Client: How does an antibody grip a surface where charged side chains, which prefer water, sit among prolines, tyrosines and other residues that offer nonpolar contact? That is the problem posed by this site on a Streptomyces phosphopantetheine-binding protein.

The target: MTFDELKNLLVSLGLDPAEITPESTREEAGLDSLLLTELALVLRKERGIPVPEEELYAAPTVAAIEGLVARYAAVA

The starting antibody Fv: VH: EVQLVQSGAEVKKPGSSVKVSCKASGGTFKHTSFSWVRQAPGQGLEWMGVIFTLSGGTNYAQKFQGRVTITADESTSTAYMELSSLRSEDTAVYYCARPWDYDDSFLALAYWGQGTLVTVSS VL: NFMLTQPHSVSESPGKTVTISCTRSSGSIDLTSVQWYQQRPGSAPTTVIYDNDKRPSGVPDRFSGSIDSSSNSASLTISGLKTEDEADYYCQSFDISTSSKVFGGGTKLTVL

Computed backbone of the complex, before any changes:
């Protein structure tokens, strides 16, 4: 999953595309705990990418989230 | 059934290090996590940290940051916890624990090792 | 950062019901799930409740879990108490800000 694919997914969850850059923190992008939980669920159920929810909570930036998604997608 | 078998009890001197092993069988090693939890004599449970086996990512409780290293070896299905600069207050039973493979609970510690007593004494 | 506060001990007679509380000091108890662990003397902990109110396979239905948002707490309820229920009980939640699991201080249940 590319950064642009991740960004489109985040926008589909209700985030503002103008706030989503690789350097964006979770807070700057508007990723609260509920949205991270929804992201984990969508990744697992709809995309087959099993990123642990607790690992997503530890990711400080959108780039870090992308790195996790890419790593788990490579083995899915 | 998942089973976690830990290495045996150890007696260590202050200032030394200990490395406890946790061999897993009967479950998926590739897509799981291992937490380490300790319990001093007569005390409660204290979470130390976690490793995510696929990513190799780790997270440590602030109290142990800089002294604990958690690793995993997929080829032997074994997780490790190393605690350095040991003090007498590090005397405790150390547990490894992991979640269920296919339940939706990410935050529960479903399987626990038998515990490893580490005694730090001069 | 938050703490989970449990009573130090509770006691009750066989056949009766006991409730063990777990109160979160800051932030909402509803943010992440609560687990409950049983630890018998000399043994490793075992999970008796996960995801607030779910029982693992093999845990008797006399164990139940609940959340009370108004008191910012979780509860473990054990009905039909048996002497084998005498153990230490720990609640556990998750601190999103530090990505850390947090245990309550533990409760010693005595069955008299």
């Amino acid at each position: 999953m590319t950064f642009d694919e991740l960004k489109n997914l985040l926008v589909s969850l209700g985030l503002d595309p103008a706030e989503i850059t690789p350097e964006s923190t979770r807070e700057e992008a508007g990723l609260d705990s509920l949205l991270l939980t929804e992201l984990a669920l969508v990744l697992r159920k709809e995309r087959g990418i099993p990123v642990p929810e607790e690992e997503l909570y530890a990711a400080p930036t959108v780039a870090a989230i992308e790195g996790l998604v890419a790593r788990y997608a490579a083995v899915a | 059934e998942v089973q976690l078998v830990q290495s045996g009890a150890e007696v260590k001197k202050p200032g030394s290090s200990v490395k406890v092993s946790c061999k897993a069988s009967g479950g998926t090693f590739k897509h799981t996590s291992f937490s380490w939890v300790r319990q001093a004599p007569g005390q409660g449970l204290e979470w130390m940290g976690v490793i995510f086996t696929l990513s190799g990512g780790t997270n440590y409780a602030q109290k142990f940051q800089g002294r604990v290293t958690i690793t995993a070896d997929e080829s032997t299905s074994t997780a490790y916890m190393e605690l350095s600069s040991l003090r007498s207050e590090d005397t405790a039973v150390y547990y490894c624990a992991r979640p269920w493979d296919y339940d939706d609970s990410f935050l529960a510690l479903a399987y626990w090792g038998q515990g490893t007593l580490v005694t730090v004494s001069s | 950062n938050f703490m989970l506060t449990q009573p130090h001990s509770v006691s009750e007679s066989p056949g009766k019901t006991v409730t063990i509380s777990c109160t979160r000091s800051s932030g909402s108890i509803d943010l992440t799930s609560v687990q409950w662990y049983q630890q018998r003397p000399g043994s490793a902990p075992t999970t008796v409740i996960y995801d607030n109110d779910k029982r693992p396979s093999g845990v008797p239905d006399r164990f139940s879990g609940s959340i009370d948002s108004s008191s910012n707490s979780a509860s473990l309820t054990i009905s039909g108490l048996k002497t084998e229920d005498e153990a230490d009980y720990y609640c556990q939640s998750f601190d999103i800000s530090t990505s850390s699991k947090v245990f309550g201080g533990g409760t010693k249940l005595t069955v008299l």

Consultant: Every structure and binding verdict here comes from computation rather than measurement. Numbering is sequential along each chain. Antibody residues are labelled heavy or light, and the rest are the target's. The parent is the best design so far.

Client: Can the heavy F52->R variant out-bind the starting design?

Consultant: No, it is predicted to fall short. This CDR-H2 phenylalanine rests against target P52, E54 and E55. Arginine might seem a natural partner for the glutamates, but the variant cannot be placed reliably. The ring's packing probably matters more than charge.

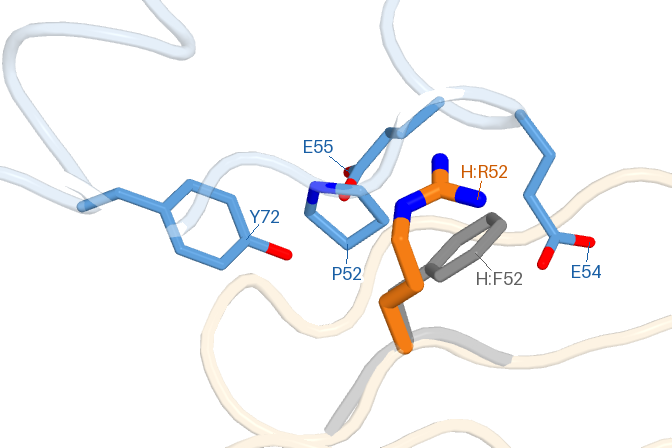
Heavy F52->R overlaid on the parent's pose, with the old side chain gray, the new one orange, and target P52, E54, E55 and Y72 blue. Dashes in these pictures mark polar contacts in a single prediction; the text counts only contacts that most of the models share.

Client: Estimate whether light I96->W improves, impairs or maintains binding.

Consultant: It is predicted to impair it. The CDR-L3 isoleucine lies against target S33 and Y57. With tryptophan the binding geometry is uncertain, perhaps because the large ring fits poorly.

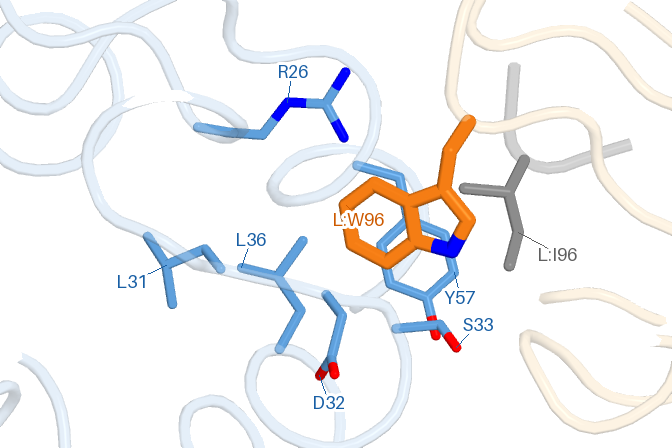
Light I96->W near target S33 and Y57.

Client: Does heavy S55->D lose affinity?

Consultant: Yes, predicted affinity drops. The CDR-H2 serine hydrogen-bonds to target E55 and has a backbone hydrogen bond with R71. The variant has no dependable pose, and repulsion between aspartate and E55 is a plausible cause.

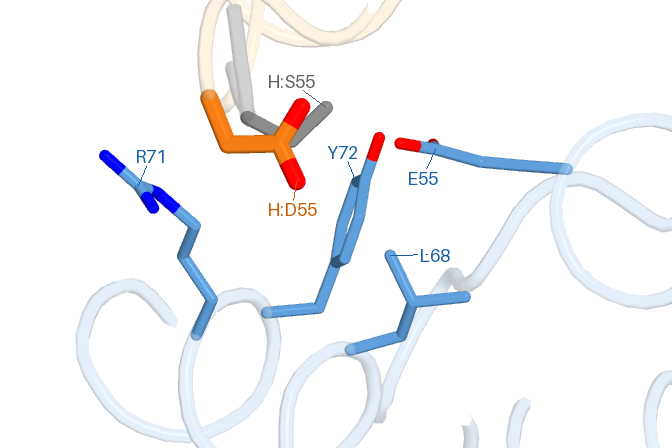
Heavy S55->D overlaid on the parent's pose, near target E55 and R71.

Client: How's binding affected by heavy S33->H?

Consultant: Negatively, in the prediction. This CDR-H1 serine has no lasting contact to lose, and the histidine variant's placement is unclear, so the contacts don't explain the decline.

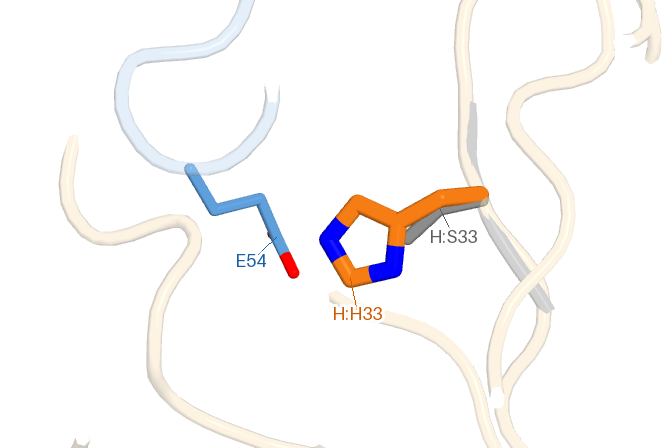
Heavy S33->H overlaid on the parent's pose, near target E54.

Client: How should heavy L54->W rank against the parent?

Consultant: Below it in predicted binding. The CDR-H2 leucine makes nonpolar contact with target Y72 and V75. Tryptophan is also hydrophobic, yet no convincing complex emerges, which suggests that size or shape matters too.

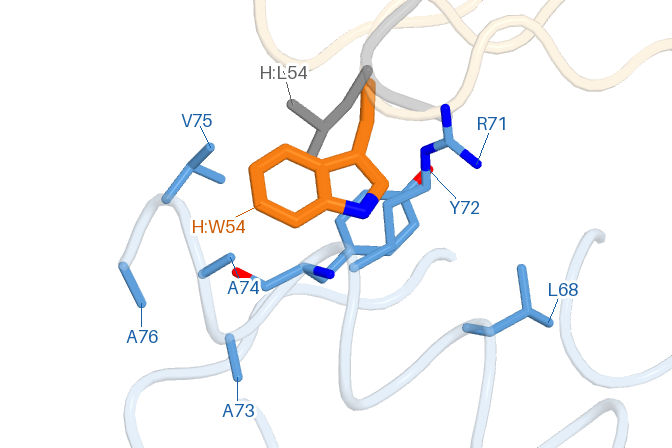
Heavy L54->W overlaid on the parent's pose, near target Y72 and V75.

Client: Can light F94->N out-bind the parent?

Consultant: No, its computed binding is weaker. The CDR-L3 phenylalanine sits against target E54 and Y57. Small, polar asparagine probably cannot replace that broad surface, though the variant's pose is too uncertain to read.

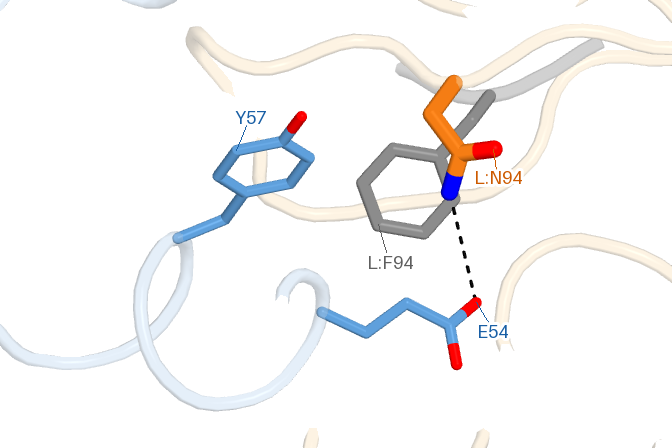
Light F94->N near target E54 and Y57.

Client: Would heavy S55->M improve, impair or maintain binding?

Consultant: It is expected to impair it. Methionine lacks the serine hydroxyl beside target E55, and no trustworthy pose shows what it offers instead. Its long, flexible chain may be hard to accommodate.

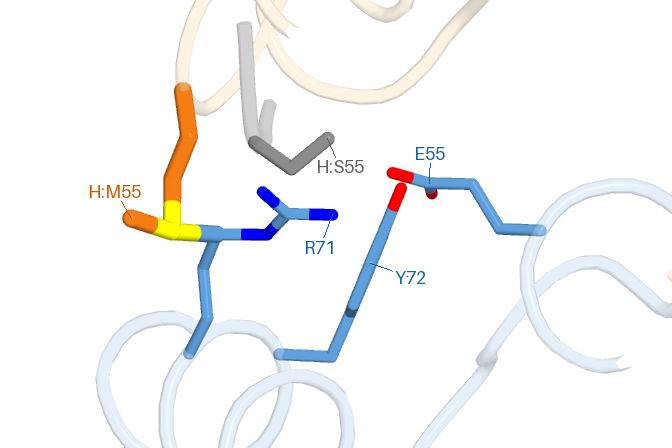
Heavy S55->M near target E55, R71 and Y72.

Client: Does heavy K30->R lose affinity?

Consultant: No, it gains predicted affinity, and it replaces the starting design as the parent. The CDR-H1 lysine only grazes target V75, whereas arginine settles against it. The charge is unchanged, so arginine's broader, flat end may be what helps. Elsewhere, heavy H31 reaches target P50 and Y72, and heavy F106 gains a backbone hydrogen bond with E53, while light S99 eases away from A58.

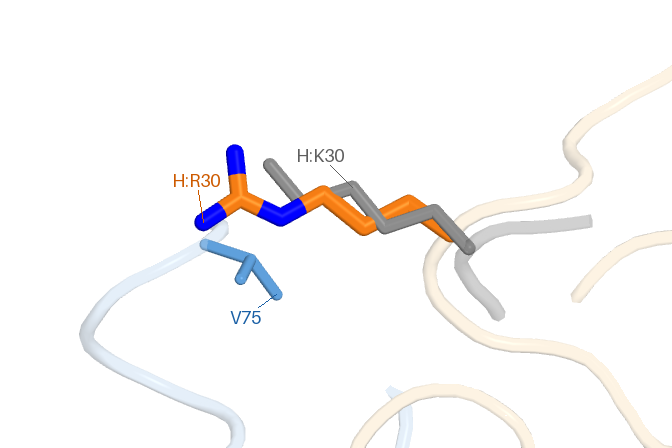
Heavy K30->R near target V75.

Client: What does light L31->R do to binding?

Consultant: It weakens it, by prediction. In CDR-L1, leucine's backbone hydrogen bond with target S33 gives way to a hydrogen bond from arginine. Light I96 and light S99 gain packing, but heavy H31 leaves target Y72, heavy L54 stops resting on R71, and heavy F106 loses its bond with E53. The heavy-chain losses may outweigh the light-chain gains.

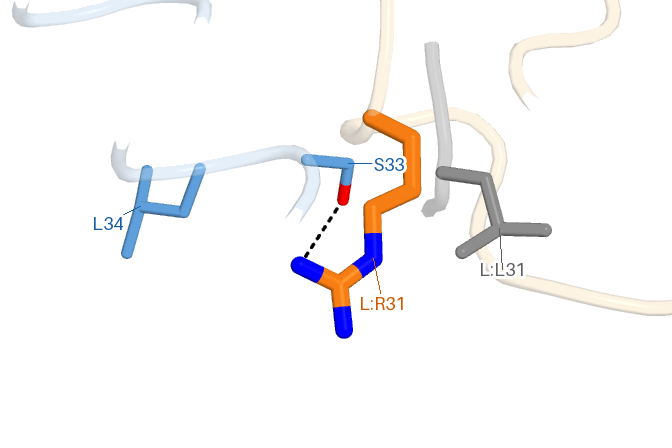
Light L31->R near target S33 and L34.

Client: Where does heavy F52->N rank against the parent?

Consultant: Far below it in predicted binding. The ring covering target P52, E54 and E55 is gone, and the complex has no clear arrangement. As with arginine, a polar side chain seems a poor substitute for an aromatic face.

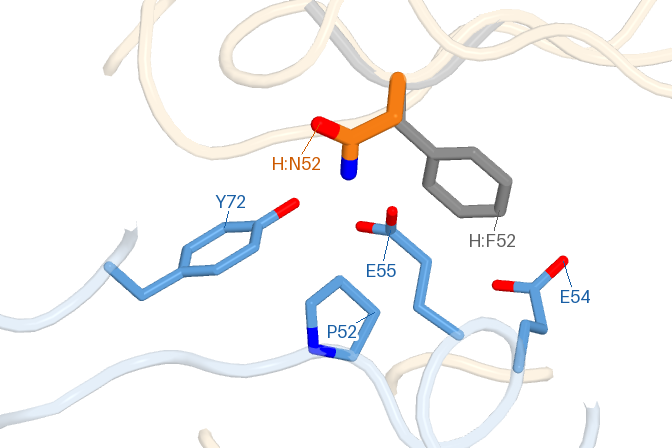
Heavy F52->N overlaid on the parent's pose, near target P52, E54 and E55.

Client: Can light S99->N out-bind the parent?

Consultant: Yes, by a large predicted margin, and it becomes the parent. The CDR-L3 serine merely brushes target A58, while asparagine hydrogen-bonds to the backbone of E54. Its amide reaches farther than a hydroxyl and plausibly anchors the loop.

Packing shifts too. Heavy L107 meets target E53, light L31 meets L34, and light I96 meets S33. Meanwhile, heavy H31 leaves P50, heavy F106 leaves R44, and light L31 loses its bond with S33, so the new hydrogen bond may not be the whole explanation.

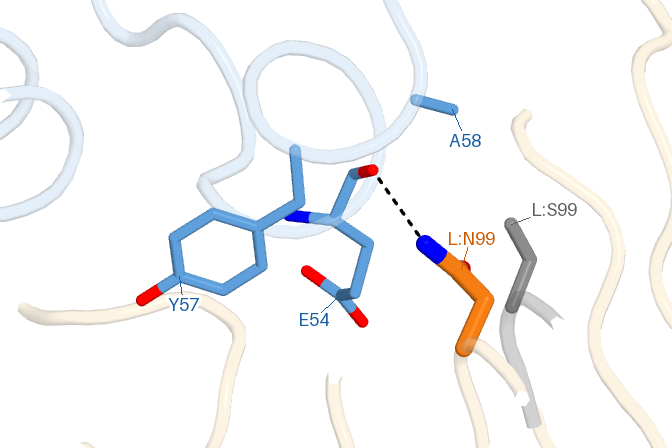
Light S99->N near target E54, Y57 and A58.

Client: On this parent, does light I96->W improve, impair or maintain binding?

Consultant: It greatly impairs predicted binding. Tryptophan touches target S33 and Y57 just as isoleucine does, and heavy F106 even regains R44, so the contacts leave this unexplained. Both steps with this mutation suggest that the smaller side chain fits better.

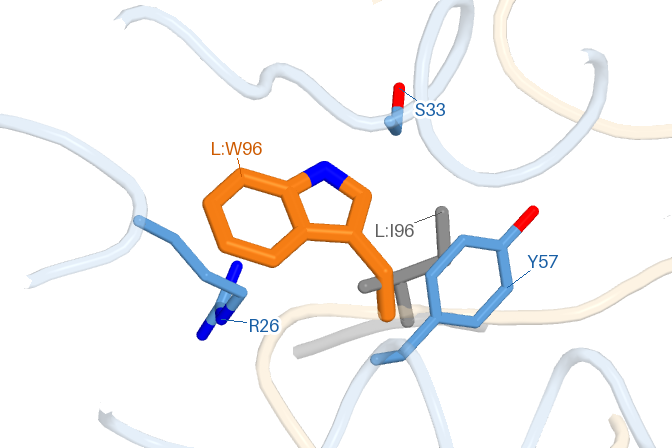
Light I96->W near target R26, S33 and Y57.

Client: Does heavy H31->I cost affinity?

Consultant: No, computed affinity rises, and the mutation is carried forward. In CDR-H1, isoleucine keeps histidine's contacts with target Y72 and V75 and adds P50. A branched hydrocarbon probably suits this largely nonpolar patch better than a polar ring does.

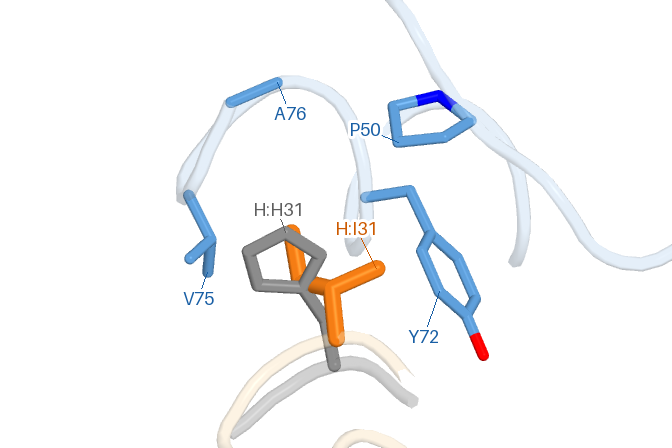
Heavy H31->I near target P50, Y72 and V75.

Client: How's binding affected by heavy F52->Y?

Consultant: Hardly at all, in the prediction, so the parent stays. Tyrosine covers the same target P52, E54 and E55. Heavy S55 regains a backbone hydrogen bond with R71, while heavy D103 loses its packing against R44. The tie supports the idea that the ring is what counts.

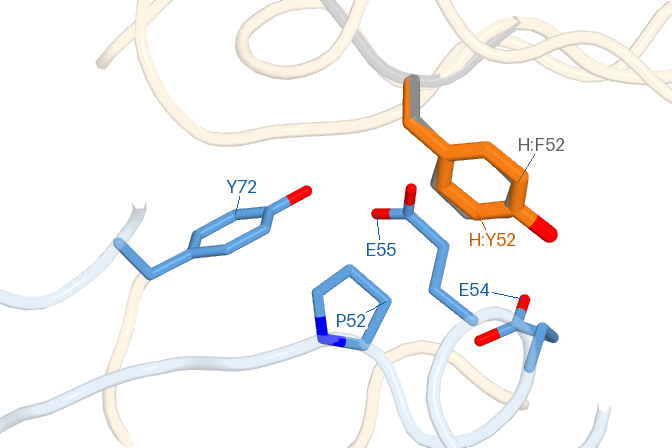
Heavy F52->Y near target P52, E54 and E55.

Client: How should heavy S55->V rank?

Consultant: Level with the parent in predicted binding, so serine stays. Valine trades the hydrogen bond to target E55 for packing against R71 and Y72, and heavy D103 again stops resting on R44. The hydroxyl therefore looks replaceable. Given the aspartate and methionine results, compact and uncharged may be the requirement, although those steps use an earlier parent.

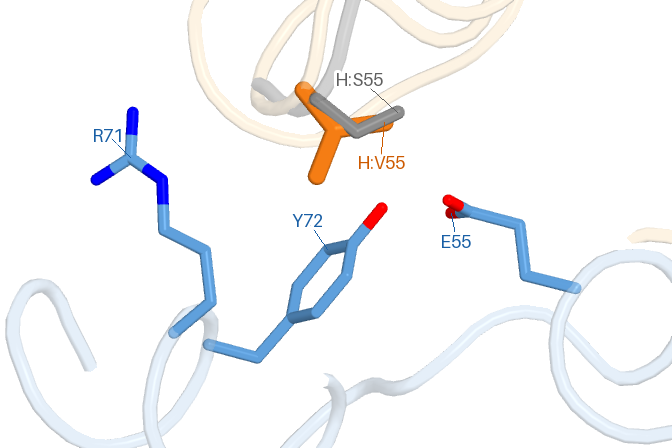
Heavy S55->V near target E55, R71 and Y72.

Client: Can heavy S105->K out-bind the parent?

Consultant: No, it is predicted to fall far short. The CDR-H3 serine hydrogen-bonds to target E53, whereas lysine, despite its complementary charge, finds no stable partner. Heavy F106 also loses its bond with E53, and both it and heavy I31 leave P50. The long side chain may unsettle the loop.

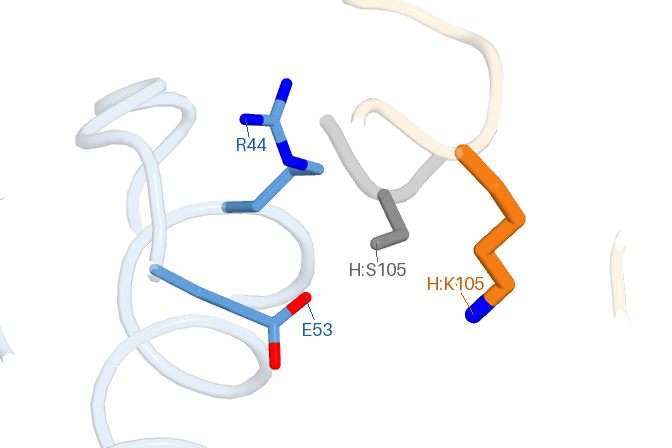
Heavy S105->K near target R44 and E53.

Client: Estimate whether heavy F106->L improves, impairs or maintains binding.

Consultant: It is expected to impair it severely. The CDR-H3 phenylalanine spans target P50 and P52 and has a backbone hydrogen bond with E53, while leucine keeps only P52. Light N99 swaps its E54 bond for contact with A58, though light L31 regains its bond with S33. Aromatic faces stack well against proline, and leucine probably cannot bridge both rings.

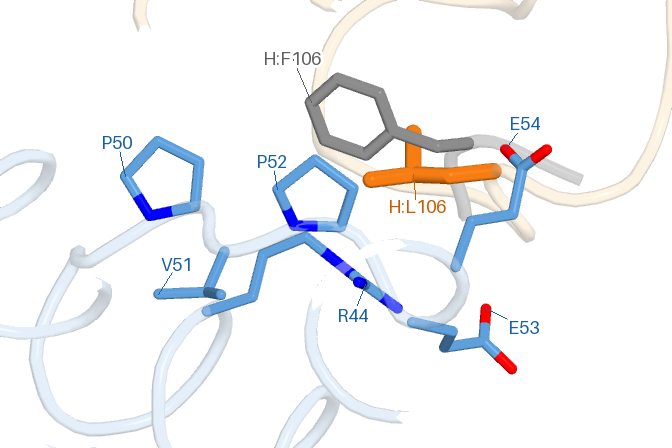
Heavy F106->L near target P50, P52 and E53.

Client: Does heavy R30->I lose affinity?

Consultant: No, predicted affinity is preserved, and the parent stays. Arginine leans on target V75, whereas isoleucine makes no persistent contact, and heavy D103 loses its packing against R44. The V75 contact thus seems dispensable here, and may not fully explain arginine's earlier advantage over lysine.

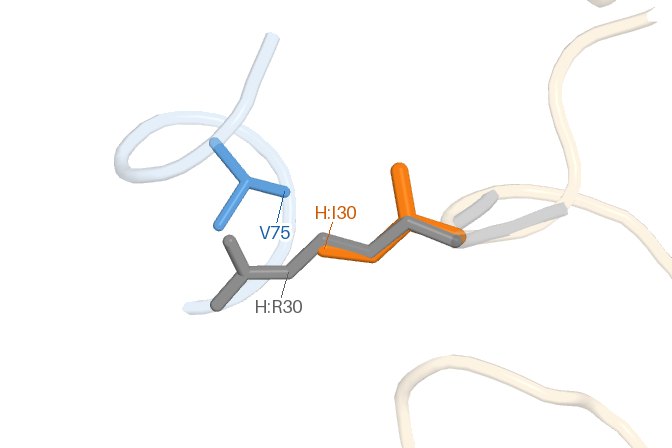
Heavy R30->I near target V75.

Client: Which design ranks highest overall?

Consultant: The one with heavy K30->R + heavy H31->I + light S99->N. It is predicted to bind far better than the start, and its interface is modelled with confidence.

Its sequence: VH: EVQLVQSGAEVKKPGSSVKVSCKASGGTFRITSFSWVRQAPGQGLEWMGVIFTLSGGTNYAQKFQGRVTITADESTSTAYMELSSLRSEDTAVYYCARPWDYDDSFLALAYWGQGTLVTVSS VL: NFMLTQPHSVSESPGKTVTISCTRSSGSIDLTSVQWYQQRPGSAPTTVIYDNDKRPSGVPDRFSGSIDSSSNSASLTISGLKTEDEADYYCQSFDISTNSKVFGGGTKLTVL

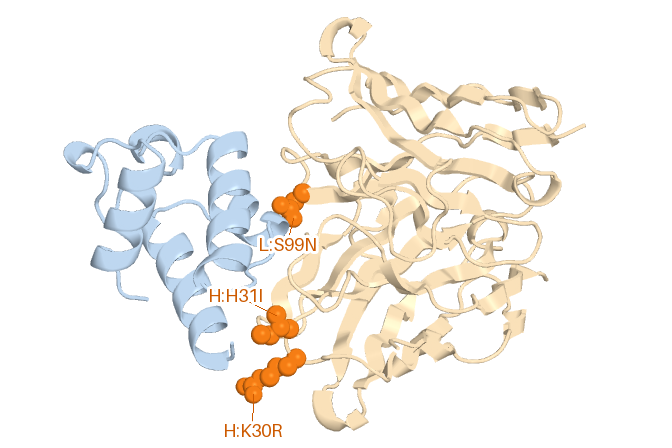
The final complex, with the target pale blue, the antibody pale orange, and the side chains that differ from the start as orange spheres.

Client: So what does this target want from a binder?

Consultant: The predictions favor aromatic rings at heavy 52 and heavy 106, over the target's prolines, and at light 94, against E54 and Y57. They favor medium-sized aliphatic side chains at heavy 31 and heavy 54, around target Y72 and V75, and at light 96, beside S33 and Y57. Short, neutral polar groups supply hydrogen bonds, from heavy S105 to target E53 and from light N99 to the backbone of E54. Heavy 55 accepts serine or valine, and heavy 30 arginine or isoleucine. Modelled salt bridges join light K101 to target E54 and heavy D103 to K45, though no step tests them.

The predictions disfavor tryptophan at heavy 54 or light 96, aspartate or methionine at heavy 55, histidine at heavy 33 and arginine at light 31. They also argue against giving up a ring or a well-placed serine for a positive charge just because target glutamates are nearby.